A Nanobody Facing a Colicin D Immunity Protein Domain

The target was a colicin D immunity protein domain-containing protein from Thermaceae, and the binder was a nanobody of 122 residues. Structures and binding effects alike were calculated here, never measured.

Target sequence: MFHPTRLTPYLELLEEFIADRLPADVFQAHLRTLWASDTTRYPLEVRRRLEHLVAYPDPAEGSSAVELKLEADRVRLELQDLFPG
Starting nanobody: EVQLQASGGGFVQPGGSLRLSCAASGAIFKILFMGWFRQAPGKEREFVSAIIDGGELIHYYADSVKGRFTISRDNSKNTVYLQMNSLRAEDTATYYCAWEIQDSSGNLYDYWGQGTQVTVSS

Folding the sequences together gives this model.
């Protein structure tokens, strides 16, 4: 059963990263650990967005932290639009 | 209910050392993230260091503290330490520990300790 409050750890993590309070490697490691441990059955539109960030290339592999931050902010806004409140 | 107790702060001169402790009490099933954050007056809270358990424990540090701070864990005591060496005035802040814990049903919980003050002044 899905309640939007199950997104709270993800939204908090996204906000920390977007605000430059977390390095990109810490953000990615924490996000992937949260996702791997999360057994929640999310709606497809939520799962697809979180999986996109989980699978995002590491900055050391060619992507920049700026690109990752832009994607993180986009996902945060889209999730908030799906569940305003 | 899990509770975190942060301790070990104090007043120290530049170049000095302090060791912070964050001890957890309560029933703990699985700990995913154990971190330290700090906030100076008038500034946003910032990341300091963390241990993240993604199958193996990996230690992370903010660039401003690398080589000076060391995070470590004592699993037998459910305690995380932050050894702070070569302290500088800019390290002055309230330091908070935060853990992310998964219970046996798979639910995720964020816990924060009360702050402990670190003051580095000549």
């Amino acid at each position: 059963m899905f309640h939007p409050t199950r997104l709270t750890p993800y939204l908090e993590l996204l906000e920390e990263f977007i605000a430059d309070r977390l390095p990109a490697d810490v953000f990615q490691a924490h996000l992937r650990t949260l996702w791997a441990s999360d057994t929640t059955r999310y709606p497809l539109e939520v799962r697809r967005r979180l999986e996109h960030l989980v699978a995002y290339p590491d900055p050391a592999e060619g992507s920049s932290a700026v690109e990752l931050k832009l994607e993180a902010d986009r996902v945060r806004l889209e999730l908030q639009d799906l569940f305003p409140g | 209910e899990v509770q975190l107790q942060a301790s070990g702060g104090g007043f120290v001169q530049p170049g000095g050392s302090l060791r912070l402790s964050c001890a957890a009490s309560g029933a703990i099933f699985k700990i995913l993230f154990m971190g330290w954050f700090r906030q100076a007056p008038g500034k946003e809270r910032e990341f300091v260091s963390a241990i993240i358990d993604g199958g193996e424990l990996i230690h992370y540090y903010a660039d401003s503290v690398k080589g000076r701070f060391t995070i470590s864990r004592d699993n037998s005591k459910n305690t995380v330490y932050l050894q702070m060496n070569s302290l500088r005035a800019e390290d002055t802040a309230t330091y908070y520990c935060a853990w992310e814990i998964q219970d046996s049903s798979g639910n995720l919980y964020d816990y924060w300790g009360q702050g402990t003050q670190v003051t580095v002044s000549s």

In the modelled starting complex, the nanobody lay across helices and a loop of the target. Its framework supplied much of the contact: Phe37 and Phe47 packed against target Leu22, with Phe47 also reaching Pro23 and Val26, while Tyr60 covered Asp25, Val26 and Ala29. Binder Glu44 and Arg45 formed salt bridges with target Arg21 and Glu16. In CDR1, Leu32 met Thr33 and Ser37, and Phe33 met His30. Ile52 of CDR2 rested on Ala29, His30 and Thr33. In CDR3, Glu100 hydrogen-bonded to His30 and packed on Leu34, Gln102 engaged Ser37, Leu108 touched Leu34, and Asp110 sat near Glu12, which carries the same charge.

Variant 1. L32H/D53N/G54I changed one CDR1 and two CDR2 residues. Leu32 had packed on target Thr33 and Ser37; Asp53 and Gly54 had only grazed Thr33. Predicted affinity fell, and the parent stayed as it was. The model gave no reliable placement for the new side chains. Exchanging nonpolar Leu32 for the more polar histidine may have contributed, but the three effects cannot be separated.

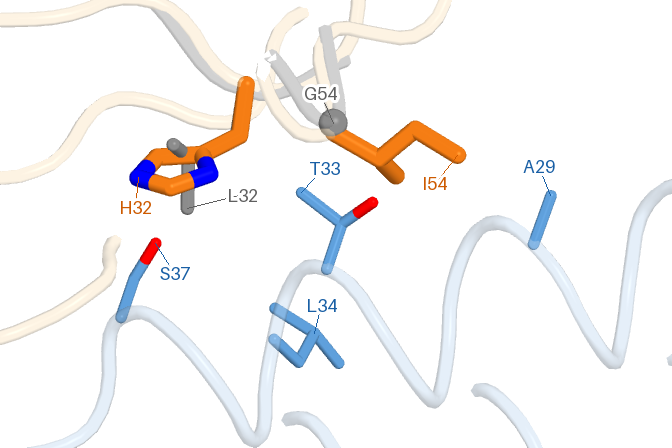
Close-up of L32H and G54I, laid onto the parent's pose, with the old side chains gray, the new ones orange, and target Ala29, Thr33, Leu34 and Ser37 blue. These views use one predicted model apiece and draw its polar contacts as dashes; the description keeps to bonds found in a majority of the models.

Variant 2. I52L was a single substitution in CDR2, where Ile52 had packed on target Ala29, His30 and Thr33. Computed binding went down, so isoleucine was retained. The new contacts could not be placed with confidence. Both residues are nonpolar and equal in size, so side-chain shape probably mattered here.

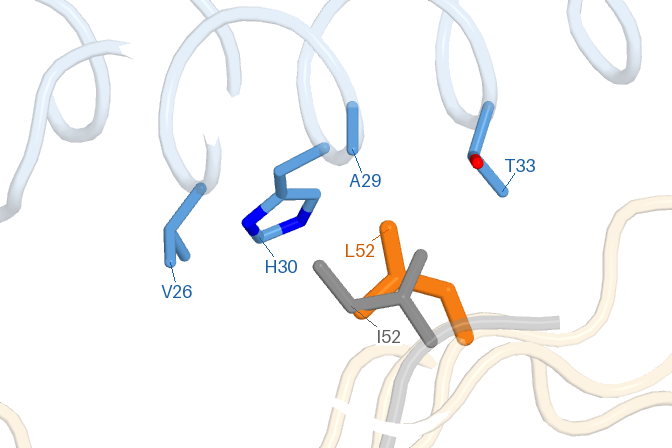
Close-up of I52L beside target Val26, Ala29, His30 and Thr33.

Variant 3. Q102Y/D110R altered two CDR3 positions. Gln102 had packed on target Ser37 and hydrogen-bonded to its backbone, while Asp110 had faced the like charge of Glu12. Predicted affinity rose, and both substitutions passed into the parent. Tyr102 still packed on and hydrogen-bonded to Ser37; Arg110 made only a faint contact with His30. Removing an acid from beside Glu12 probably helped, though the pair was not tested separately.

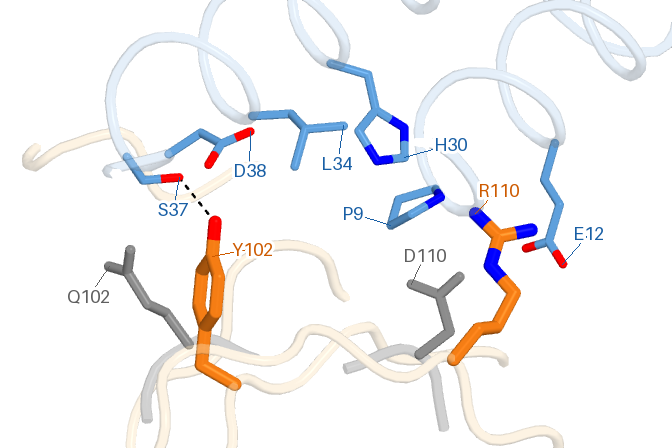
Close-up of Q102Y and D110R with target Pro9, Glu12, His30, Leu34, Ser37 and Asp38.

Variant 4. F33K/I52L/L108M touched all three CDRs. In the parent, Phe33 packed on target His30, Ile52 on Ala29, His30 and Thr33, and Leu108 on Pro9. Computed binding dropped sharply, and the parent was unchanged. No trustworthy arrangement emerged for the replacements. Lysine's charge in place of an aromatic ring at position 33 was a likely burden, but the blame remains shared.

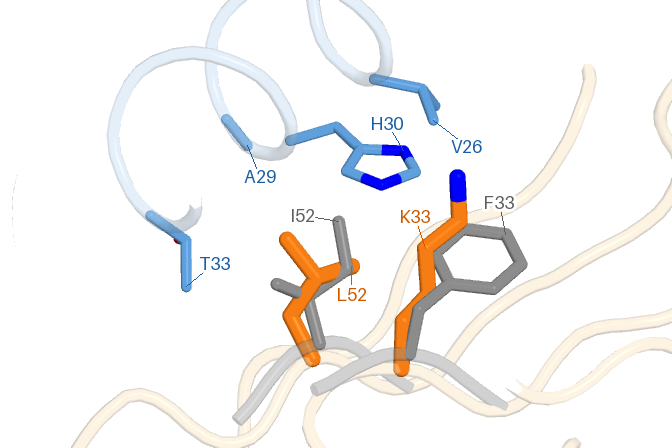
Close-up of I52L and F33K, laid onto the parent's pose, with target Val26, Ala29, His30 and Thr33.

Variant 5. F33S/E100D/G106S combined one CDR1 and two CDR3 substitutions. Phe33 had packed on target His30, Glu100 had hydrogen-bonded to the same histidine, and the backbone of Gly106 had hydrogen-bonded to Arg6. Predicted affinity fell heavily, and none of the three was kept. The new contacts were too uncertain to read. Serine is much smaller than phenylalanine, so lost packing on His30 is a reasonable inference, not an isolated cause.

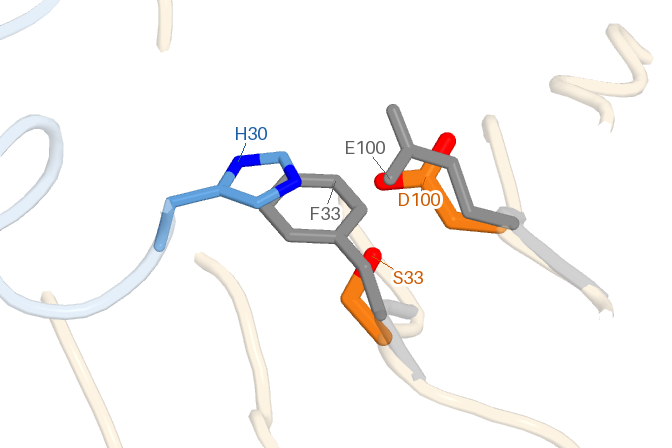
Close-up of E100D and F33S, laid onto the parent's pose, with target His30.

Variant 6. E100Q/L108F/R110K changed three CDR3 residues. Glu100 had hydrogen-bonded to target His30, Leu108 had packed on Pro9, and Arg110 had barely met His30. Computed binding went up by a large margin, and all three substitutions joined the parent. Gln100 now packed on His30 and Leu34, Phe108 spread over Pro9, Leu34, Ser37 and Asp38, and Lys110 lay at the edge of Glu12. The larger aromatic side chain at 108 may account for part of the gain, but no single substitution can claim it.

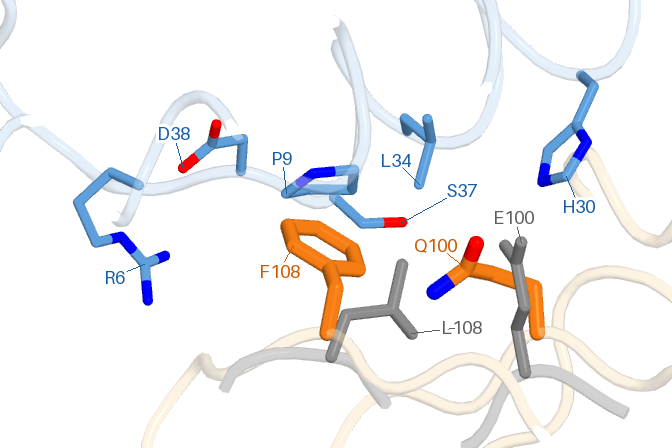
Close-up of L108F and E100Q with target Arg6, Pro9, His30, Leu34, Ser37 and Asp38.

Variant 7. D53E lengthened one acidic side chain in CDR2; Asp53 had made only slight contact with target Thr33. Predicted affinity fell by a wide margin, and aspartate stayed. No dependable position was found for Glu53. Charge was preserved, so the added length is the likelier problem, although so slight a contact does not explain so large a loss.

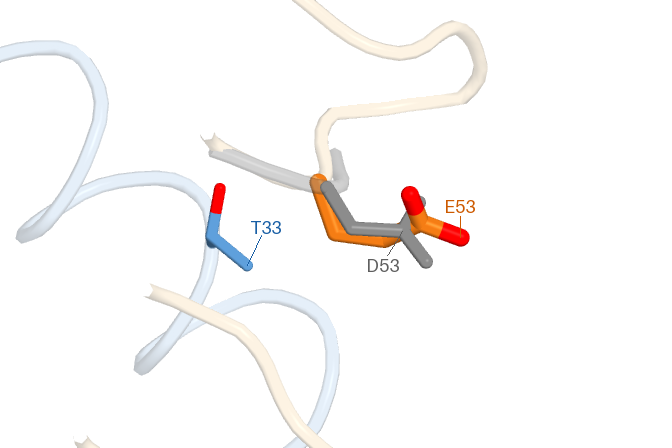
Close-up of D53E, laid onto the parent's pose, with target Thr33.

Variant 8. G106R/K110H altered CDR3. The backbone of Gly106 had hydrogen-bonded to target Arg6, and Lys110 had skirted Glu12. Computed binding went down steeply, leaving the parent in place. Neither new residue could be located securely. Arginine put a bulky, charged side chain where glycine had none, a plausible source of trouble, though the histidine may have shared in it.

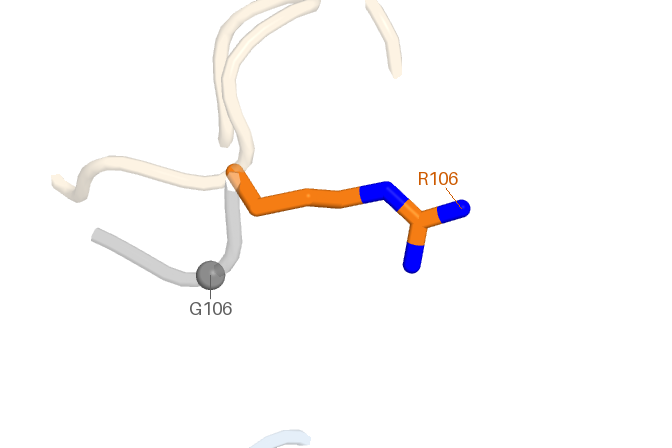
Close-up of G106R, with no target residue near enough to be drawn.

Variant 9. L32P/F33Y/Y102N joined two neighbouring CDR1 substitutions to one in CDR3. Leu32 had packed on target Thr33, Phe33 on His30, and Tyr102 on Ser37, whose backbone it also hydrogen-bonded. Predicted affinity dropped greatly, and the parent was kept. The altered contacts could not be resolved. Proline restricts the chain and may have disturbed CDR1, but the other two substitutions are equally open to suspicion.

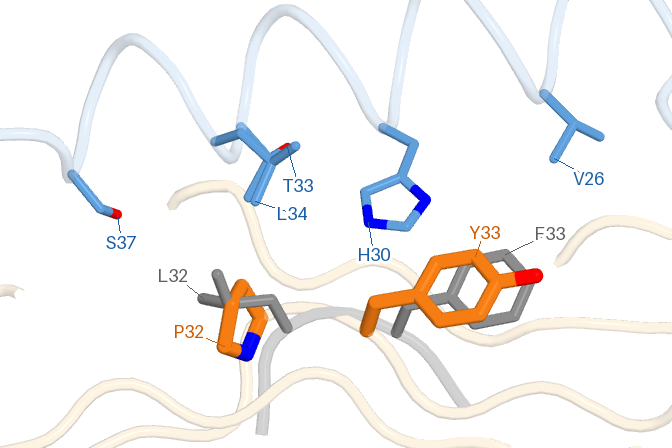
Close-up of F33Y and L32P with target Val26, His30, Thr33, Leu34 and Ser37.

Variant 10. Y102Q was a lone CDR3 substitution, restoring the starting residue in a changed setting. Tyr102 had packed on target Ser37 and hydrogen-bonded to its backbone. Computed binding went up, and Gln102 entered the parent. It kept the hydrogen bond to the Ser37 backbone but not the packing. The contacts do not explain the gain.

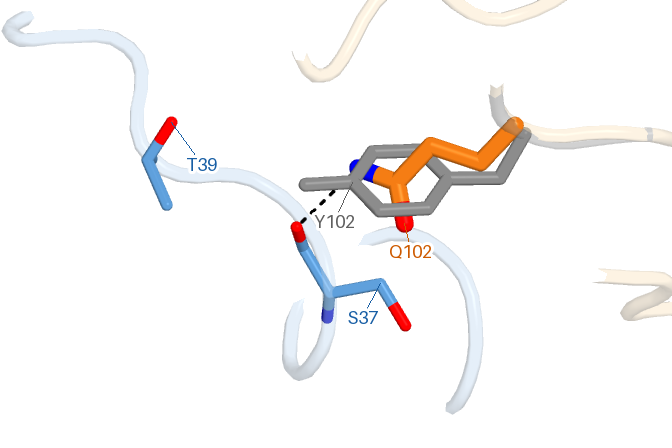
Close-up of Y102Q with target Ser37 and Thr39.

Variant 11. G106F/F108V changed two nearby CDR3 positions. Gly106 had come only marginally near target Arg6, whereas Phe108 had packed on Pro9, Leu34, Ser37 and Asp38. Predicted affinity fell, and neither substitution was adopted. Phe106 found Thr39, but Val108 held only Pro9 and Leu34. Valine's smaller size probably cost contact, while the effect of Phe106 remains unresolved.

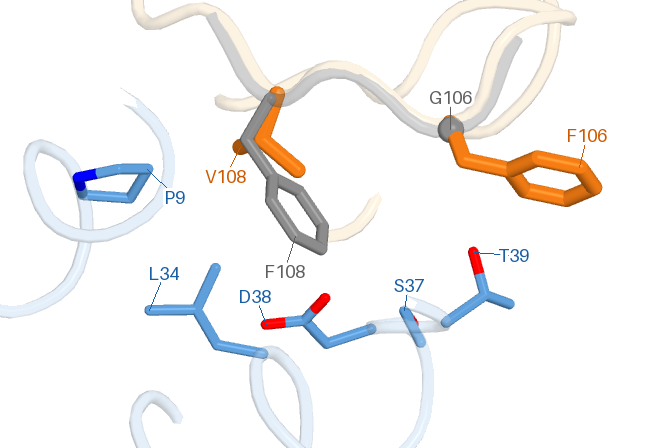
Close-up of F108V and G106F with target Pro9, Leu34, Ser37, Asp38 and Thr39.

Variant 12. L32V/F33M/G106D spanned CDR1 and CDR3. Leu32 had packed on target Thr33 and Ser37, Phe33 on His30, and Gly106 had scarcely met Arg6. Computed binding went down; the parent stood. Val32 lost Ser37, Met33 kept His30, and Asp106 gained a backbone hydrogen bond to Arg6 as well as contact with Thr39. The smaller valine may have weakened the CDR1 contact, and the added hydrogen bonds evidently did not compensate.

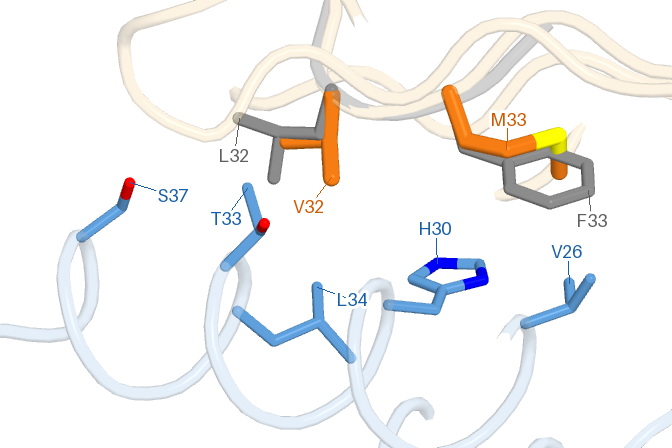
Close-up of L32V and F33M with target Val26, His30, Thr33, Leu34 and Ser37.

Variant 13. F33L/N107Q/F108M exchanged three residues. Phe33 had packed on target His30, Asn107 had hydrogen-bonded to Arg6, and Phe108 had covered Pro9, Leu34, Ser37 and Asp38. Predicted affinity was essentially level, and the parent was retained. Leu33 still met His30, Gln107 hydrogen-bonded instead to the backbone of Thr5, and Met108 lost only Ser37. Keeping sizeable nonpolar side chains at 33 and 108 may explain the tolerance, though opposing effects could have cancelled.

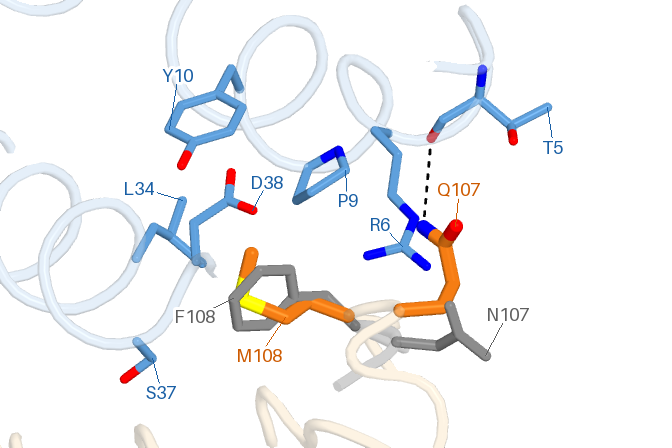
Close-up of F108M and N107Q with target Thr5, Arg6, Pro9, Tyr10, Leu34, Ser37 and Asp38.

Variant 14. F108N tested CDR3 position 108 alone, where phenylalanine had packed on target Pro9, Leu34, Ser37 and Asp38. Computed binding went down, and Phe108 remained. Asn108 reached only Pro9 and Leu34. Its smaller, polar side chain was probably a poorer partner for this largely nonpolar contact.

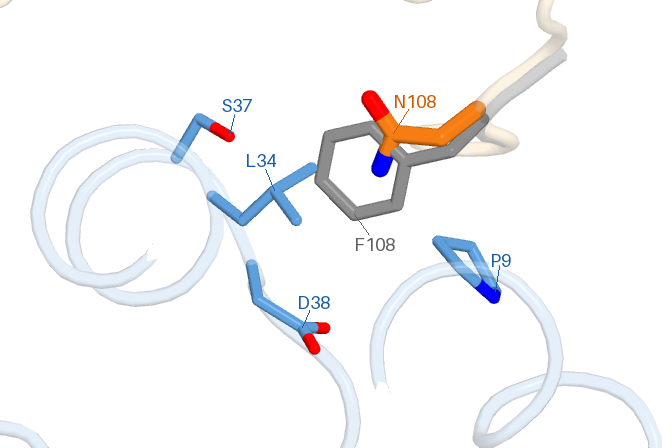
Close-up of F108N with target Pro9, Leu34, Ser37 and Asp38.

Variant 15. K30S/I52F paired CDR1 with CDR2. Lys30 had hydrogen-bonded to target Ser37, and Ile52 had packed on Val26, Ala29 and His30. Predicted affinity fell, so both parent residues stayed. Ser30 made no lasting contact, while Phe52 touched the same three residues as before. The shorter serine's loss of the Ser37 hydrogen bond is a likely factor, but a cost from the bulkier Phe52 cannot be excluded.

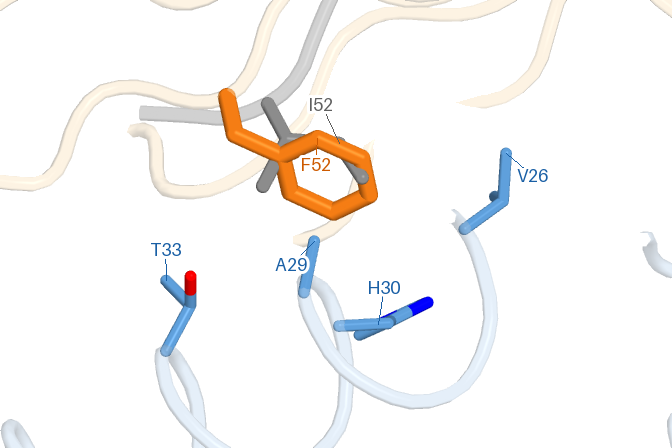
Close-up of I52F with target Val26, Ala29, His30 and Thr33.

Variant 16. I52L/G54L/N107Y combined two CDR2 substitutions with one in CDR3. Ile52 had packed on target Val26, Ala29 and His30, Gly54 had brushed Thr33, and Asn107 had hydrogen-bonded to Arg6. Computed binding went down, and the parent was preserved. Leu52 lost Val26, Leu54 gained Ala29, and Tyr107 packed on Arg6 without the hydrogen bond. The salt bridge from binder Glu44 to target Arg21 also disappeared, which may have added to the loss.

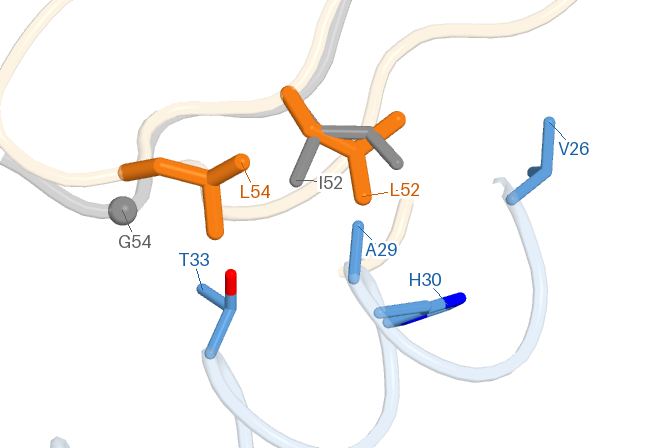
Close-up of I52L and G54L with target Val26, Ala29, His30 and Thr33.

Variant 17. F33M/G106P/F108D again joined CDR1 to CDR3. Phe33 had packed on target His30, Gly106 had approached Arg6 weakly, and Phe108 had covered Pro9, Leu34, Ser37 and Asp38. Predicted affinity plunged, and the parent was not replaced. Met33 kept His30, and the backbone of Pro106 hydrogen-bonded to Arg6, but Asp108 retained only Pro9. An acid near target Asp38 was probably unfavourable, although the substitutions were not separated.

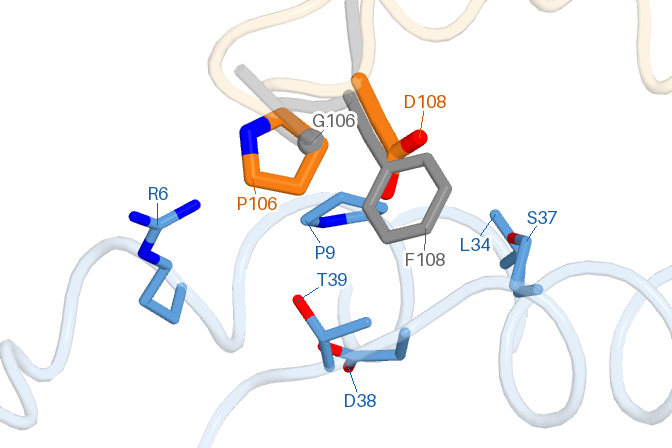
Close-up of F108D and G106P with target Arg6, Pro9, Leu34, Ser37, Asp38 and Thr39.

The best design overall was the parent established by variant 10. It differed from the start by E100Q/L108F/D110K, with position 102 back to glutamine, and its predicted affinity was far higher.

Final nanobody: EVQLQASGGGFVQPGGSLRLSCAASGAIFKILFMGWFRQAPGKEREFVSAIIDGGELIHYYADSVKGRFTISRDNSKNTVYLQMNSLRAEDTATYYCAWQIQDSSGNFYKYWGQGTQVTVSS

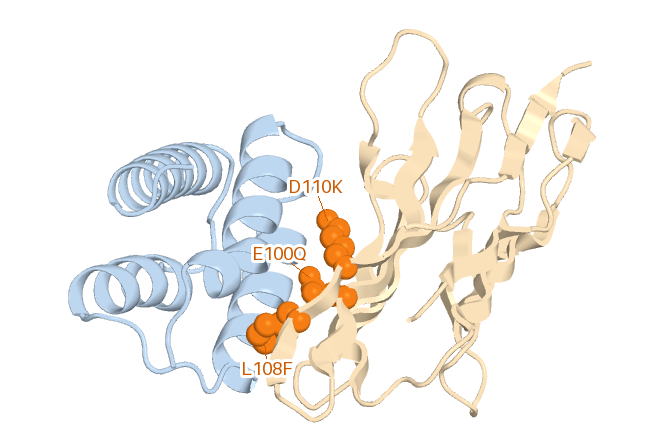
The whole final complex, with the target pale blue, the binder pale orange, and the side chains that differ from the start shown as orange spheres.

What this target wants from a binder, as far as the predictions go, is a nonpolar surface framed by a few polar contacts. At binder position 108 they favor a large nonpolar side chain, ideally phenylalanine, over target Pro9 and Leu34. Methionine was tolerated in one combination, whereas asparagine alone was worse. Position 52 favors isoleucine against Ala29 and His30; even leucine alone lowered computed binding.

Position 33 seems to need a nonpolar side chain against His30. Phenylalanine served throughout, and leucine was tolerated in company. Leucine at 32 and lysine at 30, both near Ser37, are worth keeping, though their replacements were never tested alone. Gln102 suits the Ser37 backbone, and it outperformed tyrosine in the one direct comparison.

Near Glu12, the predictions favor avoiding an acid at 110; lysine belonged to the best design, but its own share is unknown. Asp53 should be left alone, since even glutamate was much worse. Gly106 is also best left, with the caution that every replacement there came with other changes. The framework contacts with Glu16, Arg21, Leu22 and Pro23 were never altered directly, so keeping them is prudent rather than proven.